# Nanobody variants against a peptidyl-prolyl cis-trans isomerase

The target is a peptidyl-prolyl cis-trans isomerase, an enzyme that speeds rotation about the peptide bond preceding proline.

Target sequence: MALEITEHHTPTDGAEAKNGDTVSVHYTGTLTDGTVFDSSAGRQPISFTLGAGQVIKGWDQGLLGMRIGGKRTLTIGHELAYGEAGFPGAIPPRATLIFDVELVGIN

Starting nanobody: QLQLVESGGGLVQAGGSLRLSCTASGSIYVMGWFRQGPGKEREFVAVINPYTGPIYYVDSVKGRFTISRDNAKNTLYLQMNSLKSEDTAVYYCAAFFYTSKEGLYYWGKGTRVTVSS

Folding the sequences together gives this model.
Amino acid sequence: MALEITEHHTPTDGAEAKNGDTVSVHYTGTLTDGTVFDSSAGRQPISFTLGAGQVIKGWDQGLLGMRIGGKRTLTIGHELAYGEAGFPGAIPPRATLIFDVELVGIN
Amino acid sequence: QLQLVESGGGLVQAGGSLRLSCTASGSIYVMGWFRQGPGKEREFVAVINPYTGPIYYVDSVKGRFTISRDNAKNTLYLQMNSLKSEDTAVYYCAAFFYTSKEGLYYWGKGTRVTVSS
Repeated sequence: MALEITEHHTPTDGAEAKNGDTVSVHYTGTLTDGTVFDSSAGRQPISFTLGAGQVIKGWDQGLLGMRIGGKRTLTIGHELAYGEAGFPGAIPPRATLIFDVELVGIN
Repeated sequence: QLQLVESGGGLVQAGGSLRLSCTASGSIYVMGWFRQGPGKEREFVAVINPYTGPIYYVDSVKGRFTISRDNAKNTLYLQMNSLKSEDTAVYYCAAFFYTSKEGLYYWGKGTRVTVSS
């Protein structure tokens, strides 16, 4: 259903991430019961083109306007994530996903 | 650049076994196997997730196939037992993040498995 964004750290300097930027993100993803289903902790960040549909819709929407060093919690309804089907092995049908994200690179 | 290299495919008689391997050239955390049979679309076979702990299999291979991972060697395995003719396919190793769509998945070149009756 909805995308809810909680800002934890909002840098005031530097470029804001916009559609078309290549962004690099560290994250931890959890289900509503607290189960971690994926994380970049101890690994390289994920890099992708923002707004290009290379990631779930909630990420394409929820990362806009972040500056490097910014930190958010994204609470993403299943419509903006994996929907009715979910993803085998981790994400059940109609799952709400919770991500703690940090933007660590733009272009 | 992450590269995935599959091996272990071949021709095998029905009821036989094969073990597929996939070696990754970089740091990856979620890996799985997909397959594409003749005239069919690529379909999910098995995935292993280091965070949730569950290993998941498509129903048609459950009880016959076992996925495992050697994190020290960055190698994914698929042990295929009790093979059937419908298991004939090109088997692909994939590595990905759950937040990404298939366009960002890393795919191997595939290894062919042919099961004869």

The target's site combines strand residues such as Tyr27, Phe37, Asp38, Ile46 and Phe99 with helical Trp59 and loops bearing Arg43, Gln54 to Ile56, Tyr82 and Phe87 to Ile91. Numbering is sequential along each chain and follows no antibody scheme.

Each trial ranks a binder variant against the working design, the best so far. All structures are modelled, and every binding outcome is a prediction drawn from them rather than a measurement.

## Trial 1: lysine in place of Val47

Lysine here is expected to reduce affinity. Val47 only grazes the target's Pro88 and Gly89, and the variant has no reliable pose. A long, charged side chain may suit that uncharged loop poorly.

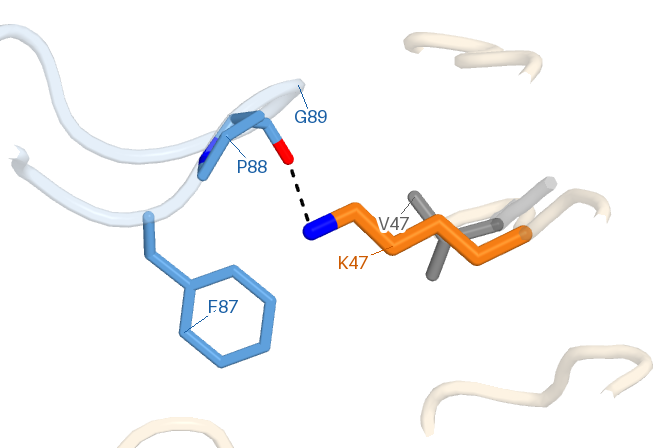
Lysine (orange) in place of Val47 (gray), with target Phe87, Pro88 and Gly89 (blue). Dashes in these pictures mark polar contacts in a single prediction; the discussion ignores those that don't recur across predictions.

## Trial 2: valine in place of Ser100

Valine leaves predicted affinity about level and is not kept. A backbone hydrogen bond to target Tyr82 gives way to packing against target Ile46, while binder Thr52 reaches target Val36. The gains and loss may cancel.

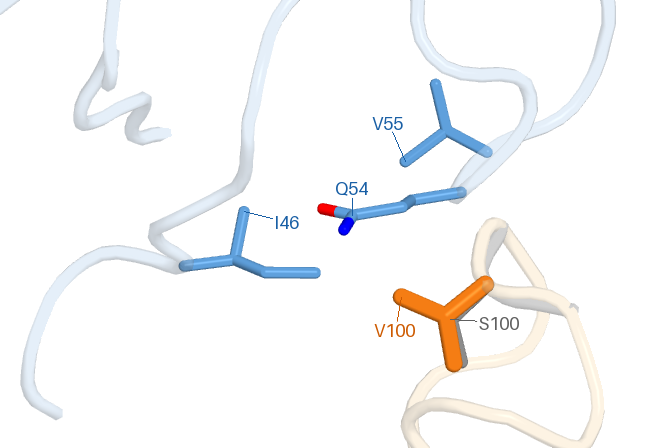
Valine in place of Ser100, with target Ile46, Gln54 and Val55.

## Trial 3: tryptophan in place of Tyr29

The prediction is essentially unchanged with tryptophan, so tyrosine stays. Both rings lie against target Arg43, and the larger one also reaches Gln44 without evident benefit.

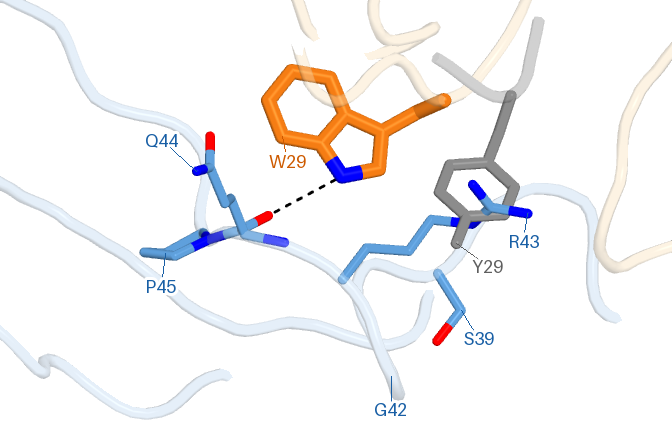
Tryptophan in place of Tyr29, with target Arg43 and Gln44.

## Trial 4: isoleucine in place of Tyr98

Isoleucine is expected to enhance affinity and enters the working design. It retains tyrosine's packing against target Phe37, Asp38, Phe87 and Ile91 and the backbone hydrogen bonds to Asp38 and Tyr82, losing only Ala90. A compact branched group may fit this largely hydrophobic patch better.

Elsewhere, binder Ile28, Phe44 and Ile55 meet target Arg43, Phe87 and Gly89 respectively, while binder Thr52 leaves target Phe37.

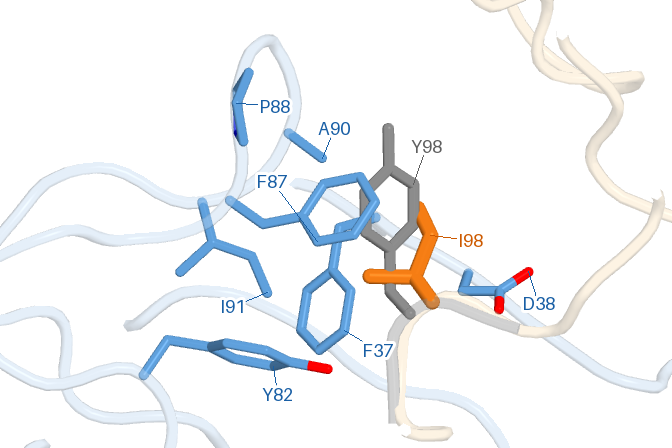
Isoleucine in place of Tyr98, with target Phe37, Asp38, Phe87 and Ile91.

## Trial 5: phenylalanine in place of Tyr51

Phenylalanine roughly ties in the prediction and is set aside. In the working design, Tyr51 hydrogen-bonds to the backbone of target Ser39 and Ala41. Without its hydroxyl, the ring rests on target Arg43 instead, and binder Phe44 meets target Pro88, perhaps compensating.

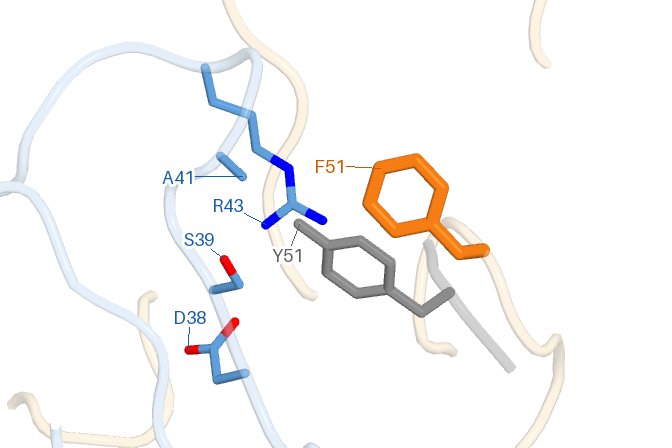
Phenylalanine in place of Tyr51, with target Ser39, Ala41 and Arg43.

## Trial 6: valine in place of Ser27, leucine in place of Phe97

This pair comes out far behind in the prediction. Binder Ser27 hydrogen-bonds to target Gln44, and Phe97 lies against target Tyr27, Arg43 and Ile46. The variant cannot be placed reliably; losing the hydroxyl, the ring or both could be responsible.

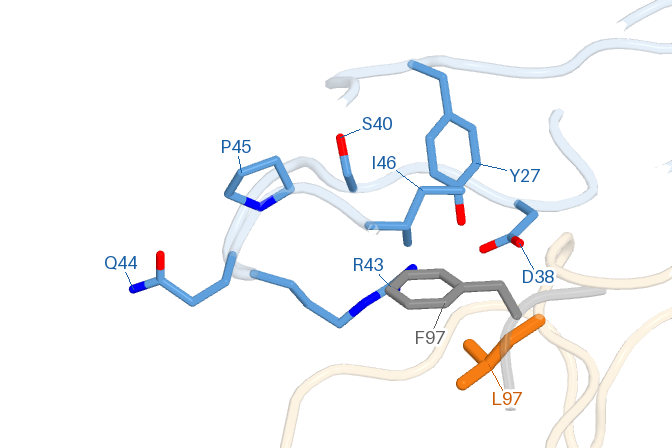
Leucine in place of Phe97, with target Tyr27, Arg43 and Ile46.

## Trial 7: lysine in place of Val30, valine in place of Tyr51

The variant is predicted to bind more weakly. Where Val30 only brushes target Asp38 and Arg43, lysine forms a salt bridge with the first but approaches the positive charge of the second. Binder Val51 loses tyrosine's hydrogen bonds and holds no steady contact, and Asn49 loses its bond to the backbone of target Phe37. These costs seem to outweigh the salt bridge.

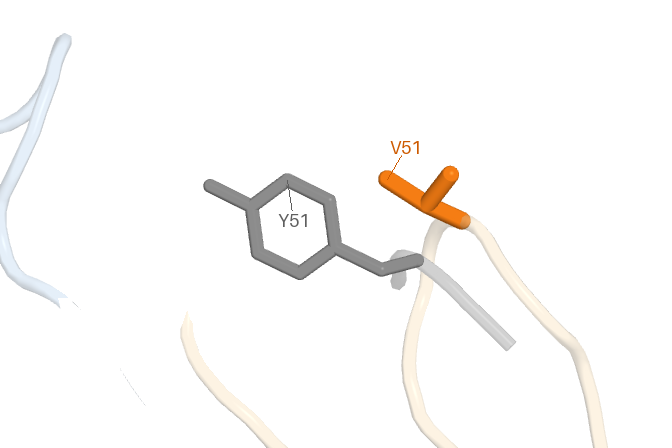
Valine in place of Tyr51, with the old binder overlaid on the new pose and no target residue near enough to draw.

## Trial 8: aspartate in place of Lys101

Aspartate is expected to reduce affinity sharply. Lys101 lies along target Gln54, Val55 and Ile56, sharing a backbone hydrogen bond with Gln54. No dependable pose emerges for the variant, whose short acidic side chain probably cannot replace lysine's long aliphatic stem.

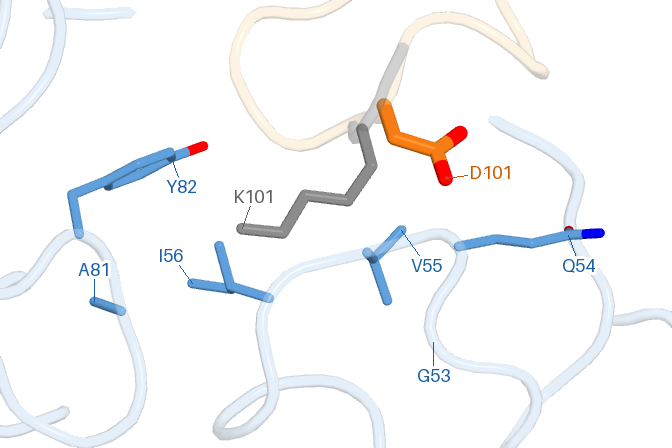
Aspartate in place of Lys101, with target Gln54, Val55 and Ile56.

## Trial 9: tryptophan in place of Thr99

Predicted binding is much weaker with tryptophan. Binder Thr99 nestles against target Trp59 and Phe99, and its backbone hydrogen-bonds to that of target Ile56. The variant's placement is uncertain, but the pocket may be too small for an indole.

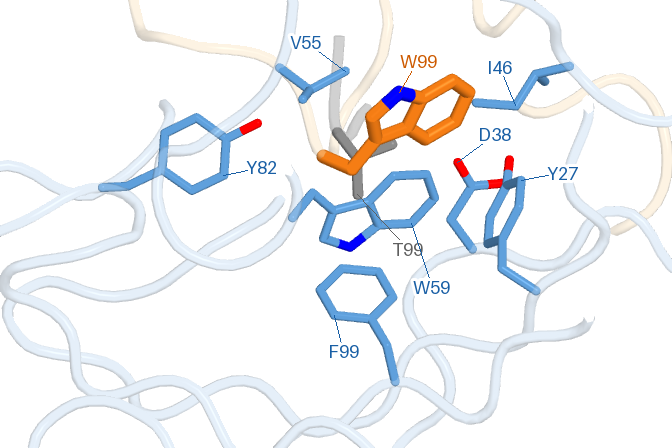
Tryptophan in place of Thr99, with target Trp59, Tyr82 and Phe99.

## Trial 10: threonine in place of Phe96, arginine in place of Thr99

Together these fall far behind in the prediction, without a trustworthy pose. Threonine removes the ring that meets target Phe87, while arginine brings bulk and charge to the position facing target Trp59 and Phe99. Either could be costly.

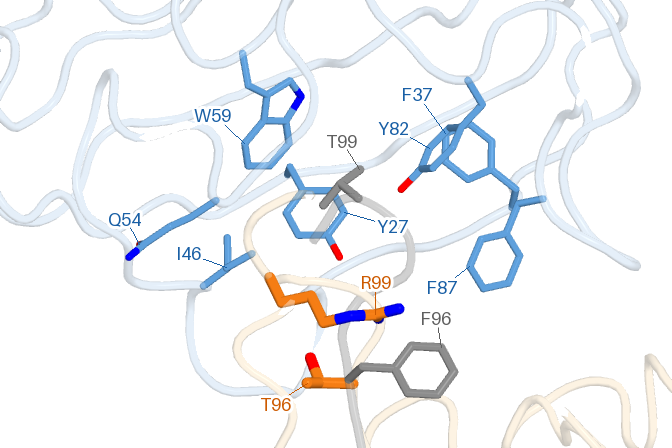
Threonine and arginine in place of Phe96 and Thr99, overlaid on the earlier pose, with target Trp59 and Phe87.

## Trial 11: serine in place of Ile55, phenylalanine in place of Ser100

A large loss of affinity is expected from this pair. Binder Ile55 rests on target Gly89, and Ser100 now lightly touches target Ile46, Gln54, Val55 and Tyr82. With no reliable pose, crowding by phenylalanine and lost isoleucine packing both remain plausible.

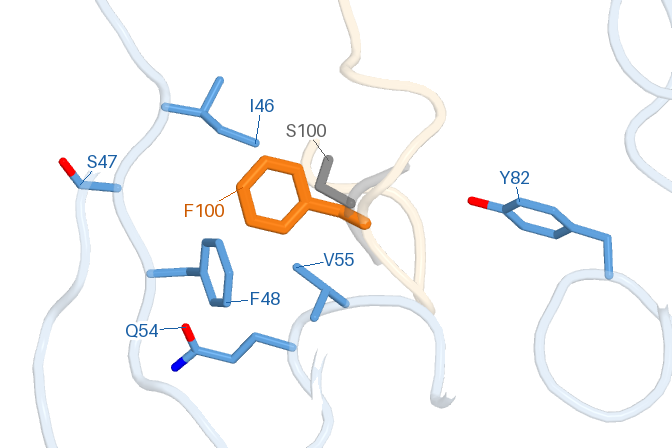
Phenylalanine in place of Ser100, with target Ile46, Phe48 and Val55.

## Trial 12: alanine in place of Ile28, lysine in place of Val30

This variant is predicted to bind far more weakly. Binder Ile28 engages target Arg43 through packing and a backbone hydrogen bond, with Val30 nearby. Trimming the isoleucine and adding positive charge may both disturb that region, though no convincing pose shows it.

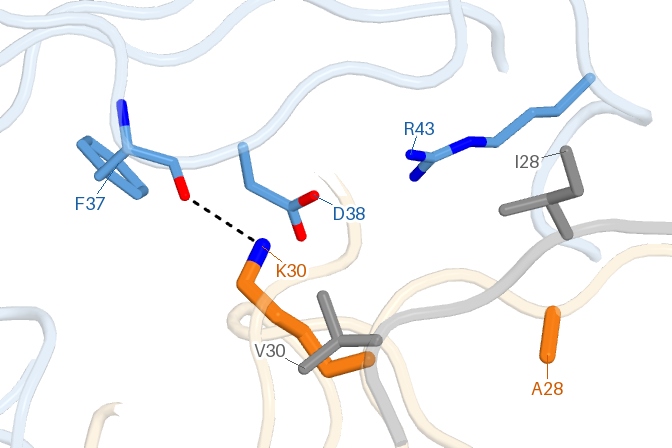
Alanine and lysine in place of Ile28 and Val30, with target Phe37, Asp38 and Arg43.

## Trial 13: valine in place of Phe97, asparagine in place of Thr99

The prediction puts this pair far behind and leaves its pose unresolved. Valine may fall short of the ring's partners, target Tyr27, Arg43 and Ile46. Asparagine's amide may be too polar for threonine's place against target Trp59 and Phe99.

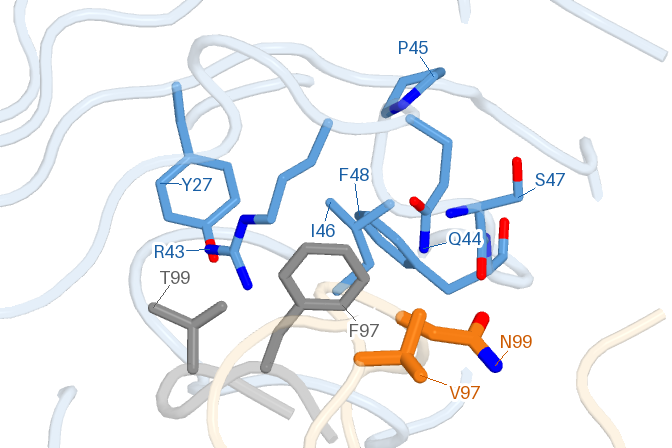
Valine and asparagine in place of Phe97 and Thr99, overlaid on the earlier pose, with target Tyr27, Arg43 and Ile46.

## Trial 14: phenylalanine in place of Tyr51, histidine in place of Phe97

The pair comes out ahead in the prediction, and both are carried forward. Binder His97 keeps a ring against target Tyr27 and Ile46, leaves Arg43 and adds a hydrogen bond to Tyr27. Binder Phe51 trades tyrosine's hydrogen bonds for packing along target Val36 to Ser39. Other contacts shift too, with binder Thr52 returning to target Phe37.

Phe51 alone is neutral in trial 5, which suggests that histidine supplies the gain, by itself or through the combination.

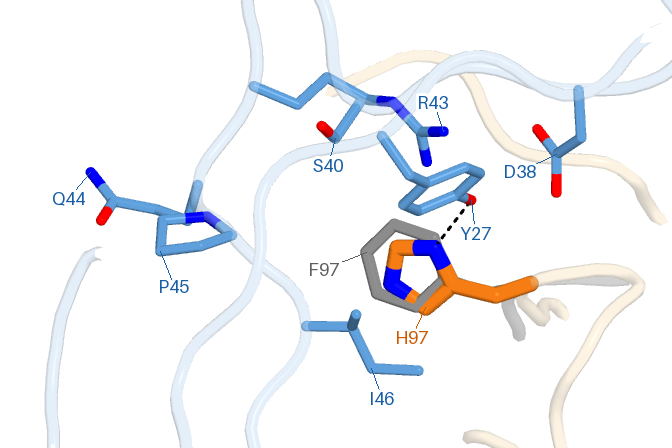
Histidine in place of Phe97, with target Tyr27, Arg43 and Ile46.

## Trial 15: arginine in place of Ile98

Arginine is expected to reduce affinity greatly and yields no credible pose. Ile98 now sits among target Phe37, Phe87, Ala90 and Ile91. Burying a charge there is probably costly, even with target Asp38 alongside.

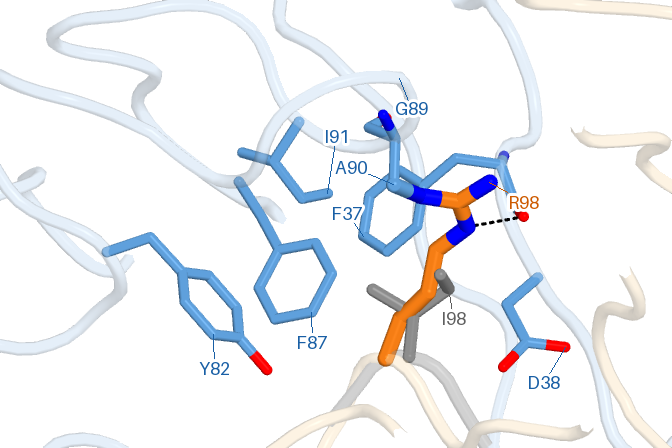
Arginine in place of Ile98, with target Phe37, Asp38 and Phe87.

## Trial 16: isoleucine in place of Tyr29, phenylalanine in place of Ile98

Weaker binding is predicted for this pair. Binder Ile29 firms up a now marginal contact with target Arg43. Binder Phe98 keeps the backbone hydrogen bonds but loses target Ile91. A ring may again fit less well than isoleucine, although the two substitutions are not separated.

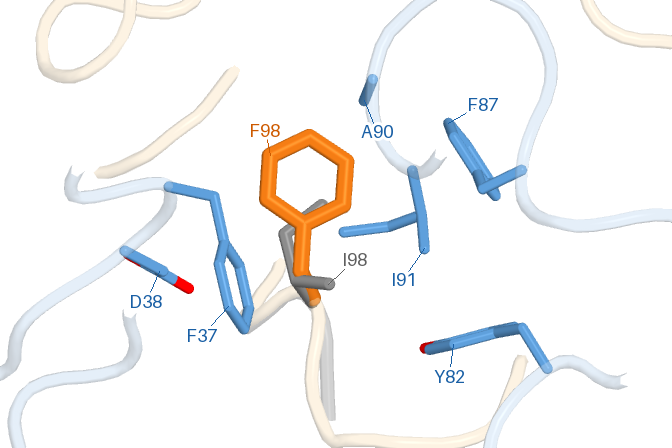
Phenylalanine in place of Ile98, with target Phe37, Phe87 and Ile91.

## Trial 17: asparagine in place of Pro54, alanine in place of Ser100

This variant is predicted to bind more tightly and becomes the working design. Binder Asn54 settles against target Gly89, which proline only skims, and Ala100 restores the backbone hydrogen bond to target Tyr82. New hydrogen bonds join binder Ser27 to the backbone of target Gly42 and binder His97 to target Arg43, while binder Phe44 leaves target Pro88. The interface seems to resettle, and neither substitution can be credited alone.

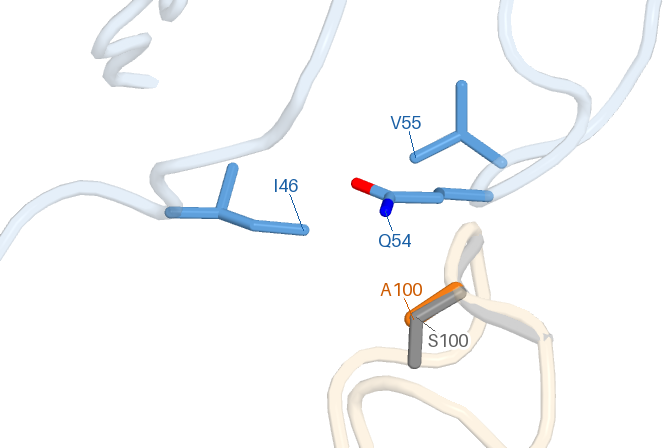
Alanine in place of Ser100, with target Ile46, Gln54 and Val55.

## Trial 18: proline in place of Ile98

Proline comes out far behind in the prediction. The backbone hydrogen bond to target Asp38 disappears, consistent with proline's lack of an amide hydrogen. Packing against target Phe87 and Ile91 goes too, and binder Lys101 leaves target Ile56.

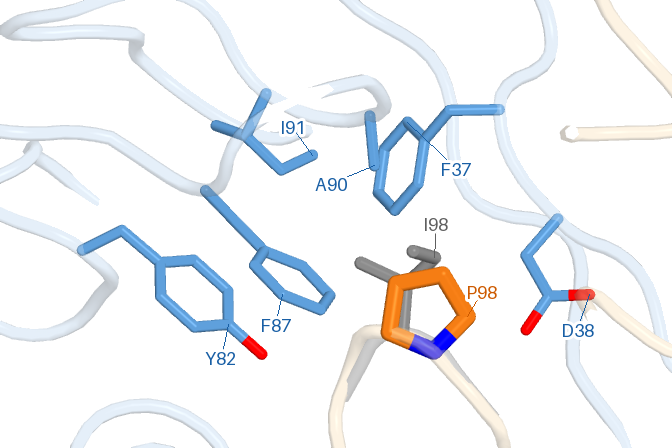
Proline in place of Ile98, with target Asp38, Phe87 and Ile91.

## The final design and what the target wants

The trial 17 variant ranks best, far ahead of the start in the prediction, with a moderately confident modelled interface. It carries Phe51, Asn54, His97, Ile98 and Ala100.

Final sequence: QLQLVESGGGLVQAGGSLRLSCTASGSIYVMGWFRQGPGKEREFVAVINPFTGNIYYVDSVKGRFTISRDNAKNTLYLQMNSLKSEDTAVYYCAAFHITAKEGLYYWGKGTRVTVSS

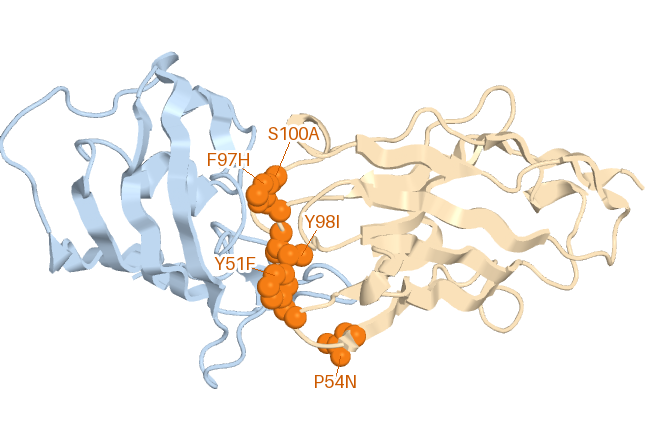
The final complex, with the target pale blue, the binder pale orange and substituted side chains as orange spheres.

The predictions favor an interface built on binder positions 96 to 101. Position 96 offers a ring to target Phe87, and 97 suits a ring that can hydrogen-bond to target Tyr27. Position 98 prefers a branched hydrophobic residue with a free backbone amide. Small residues suit 99 and 100, and lysine at 101 stretches along target Gln54 to Ile56. Outside this loop, an aromatic residue at binder position 51 covers the strand around target Phe37.

The predictions argue against arginine or proline at binder position 98, bulk at 99 and aspartate at 101, and more mildly against lysine at 47. On the weaker evidence of paired substitutions, they also disfavor aliphatic residues at 97, a large ring at 100 and positive charge beside target Arg43.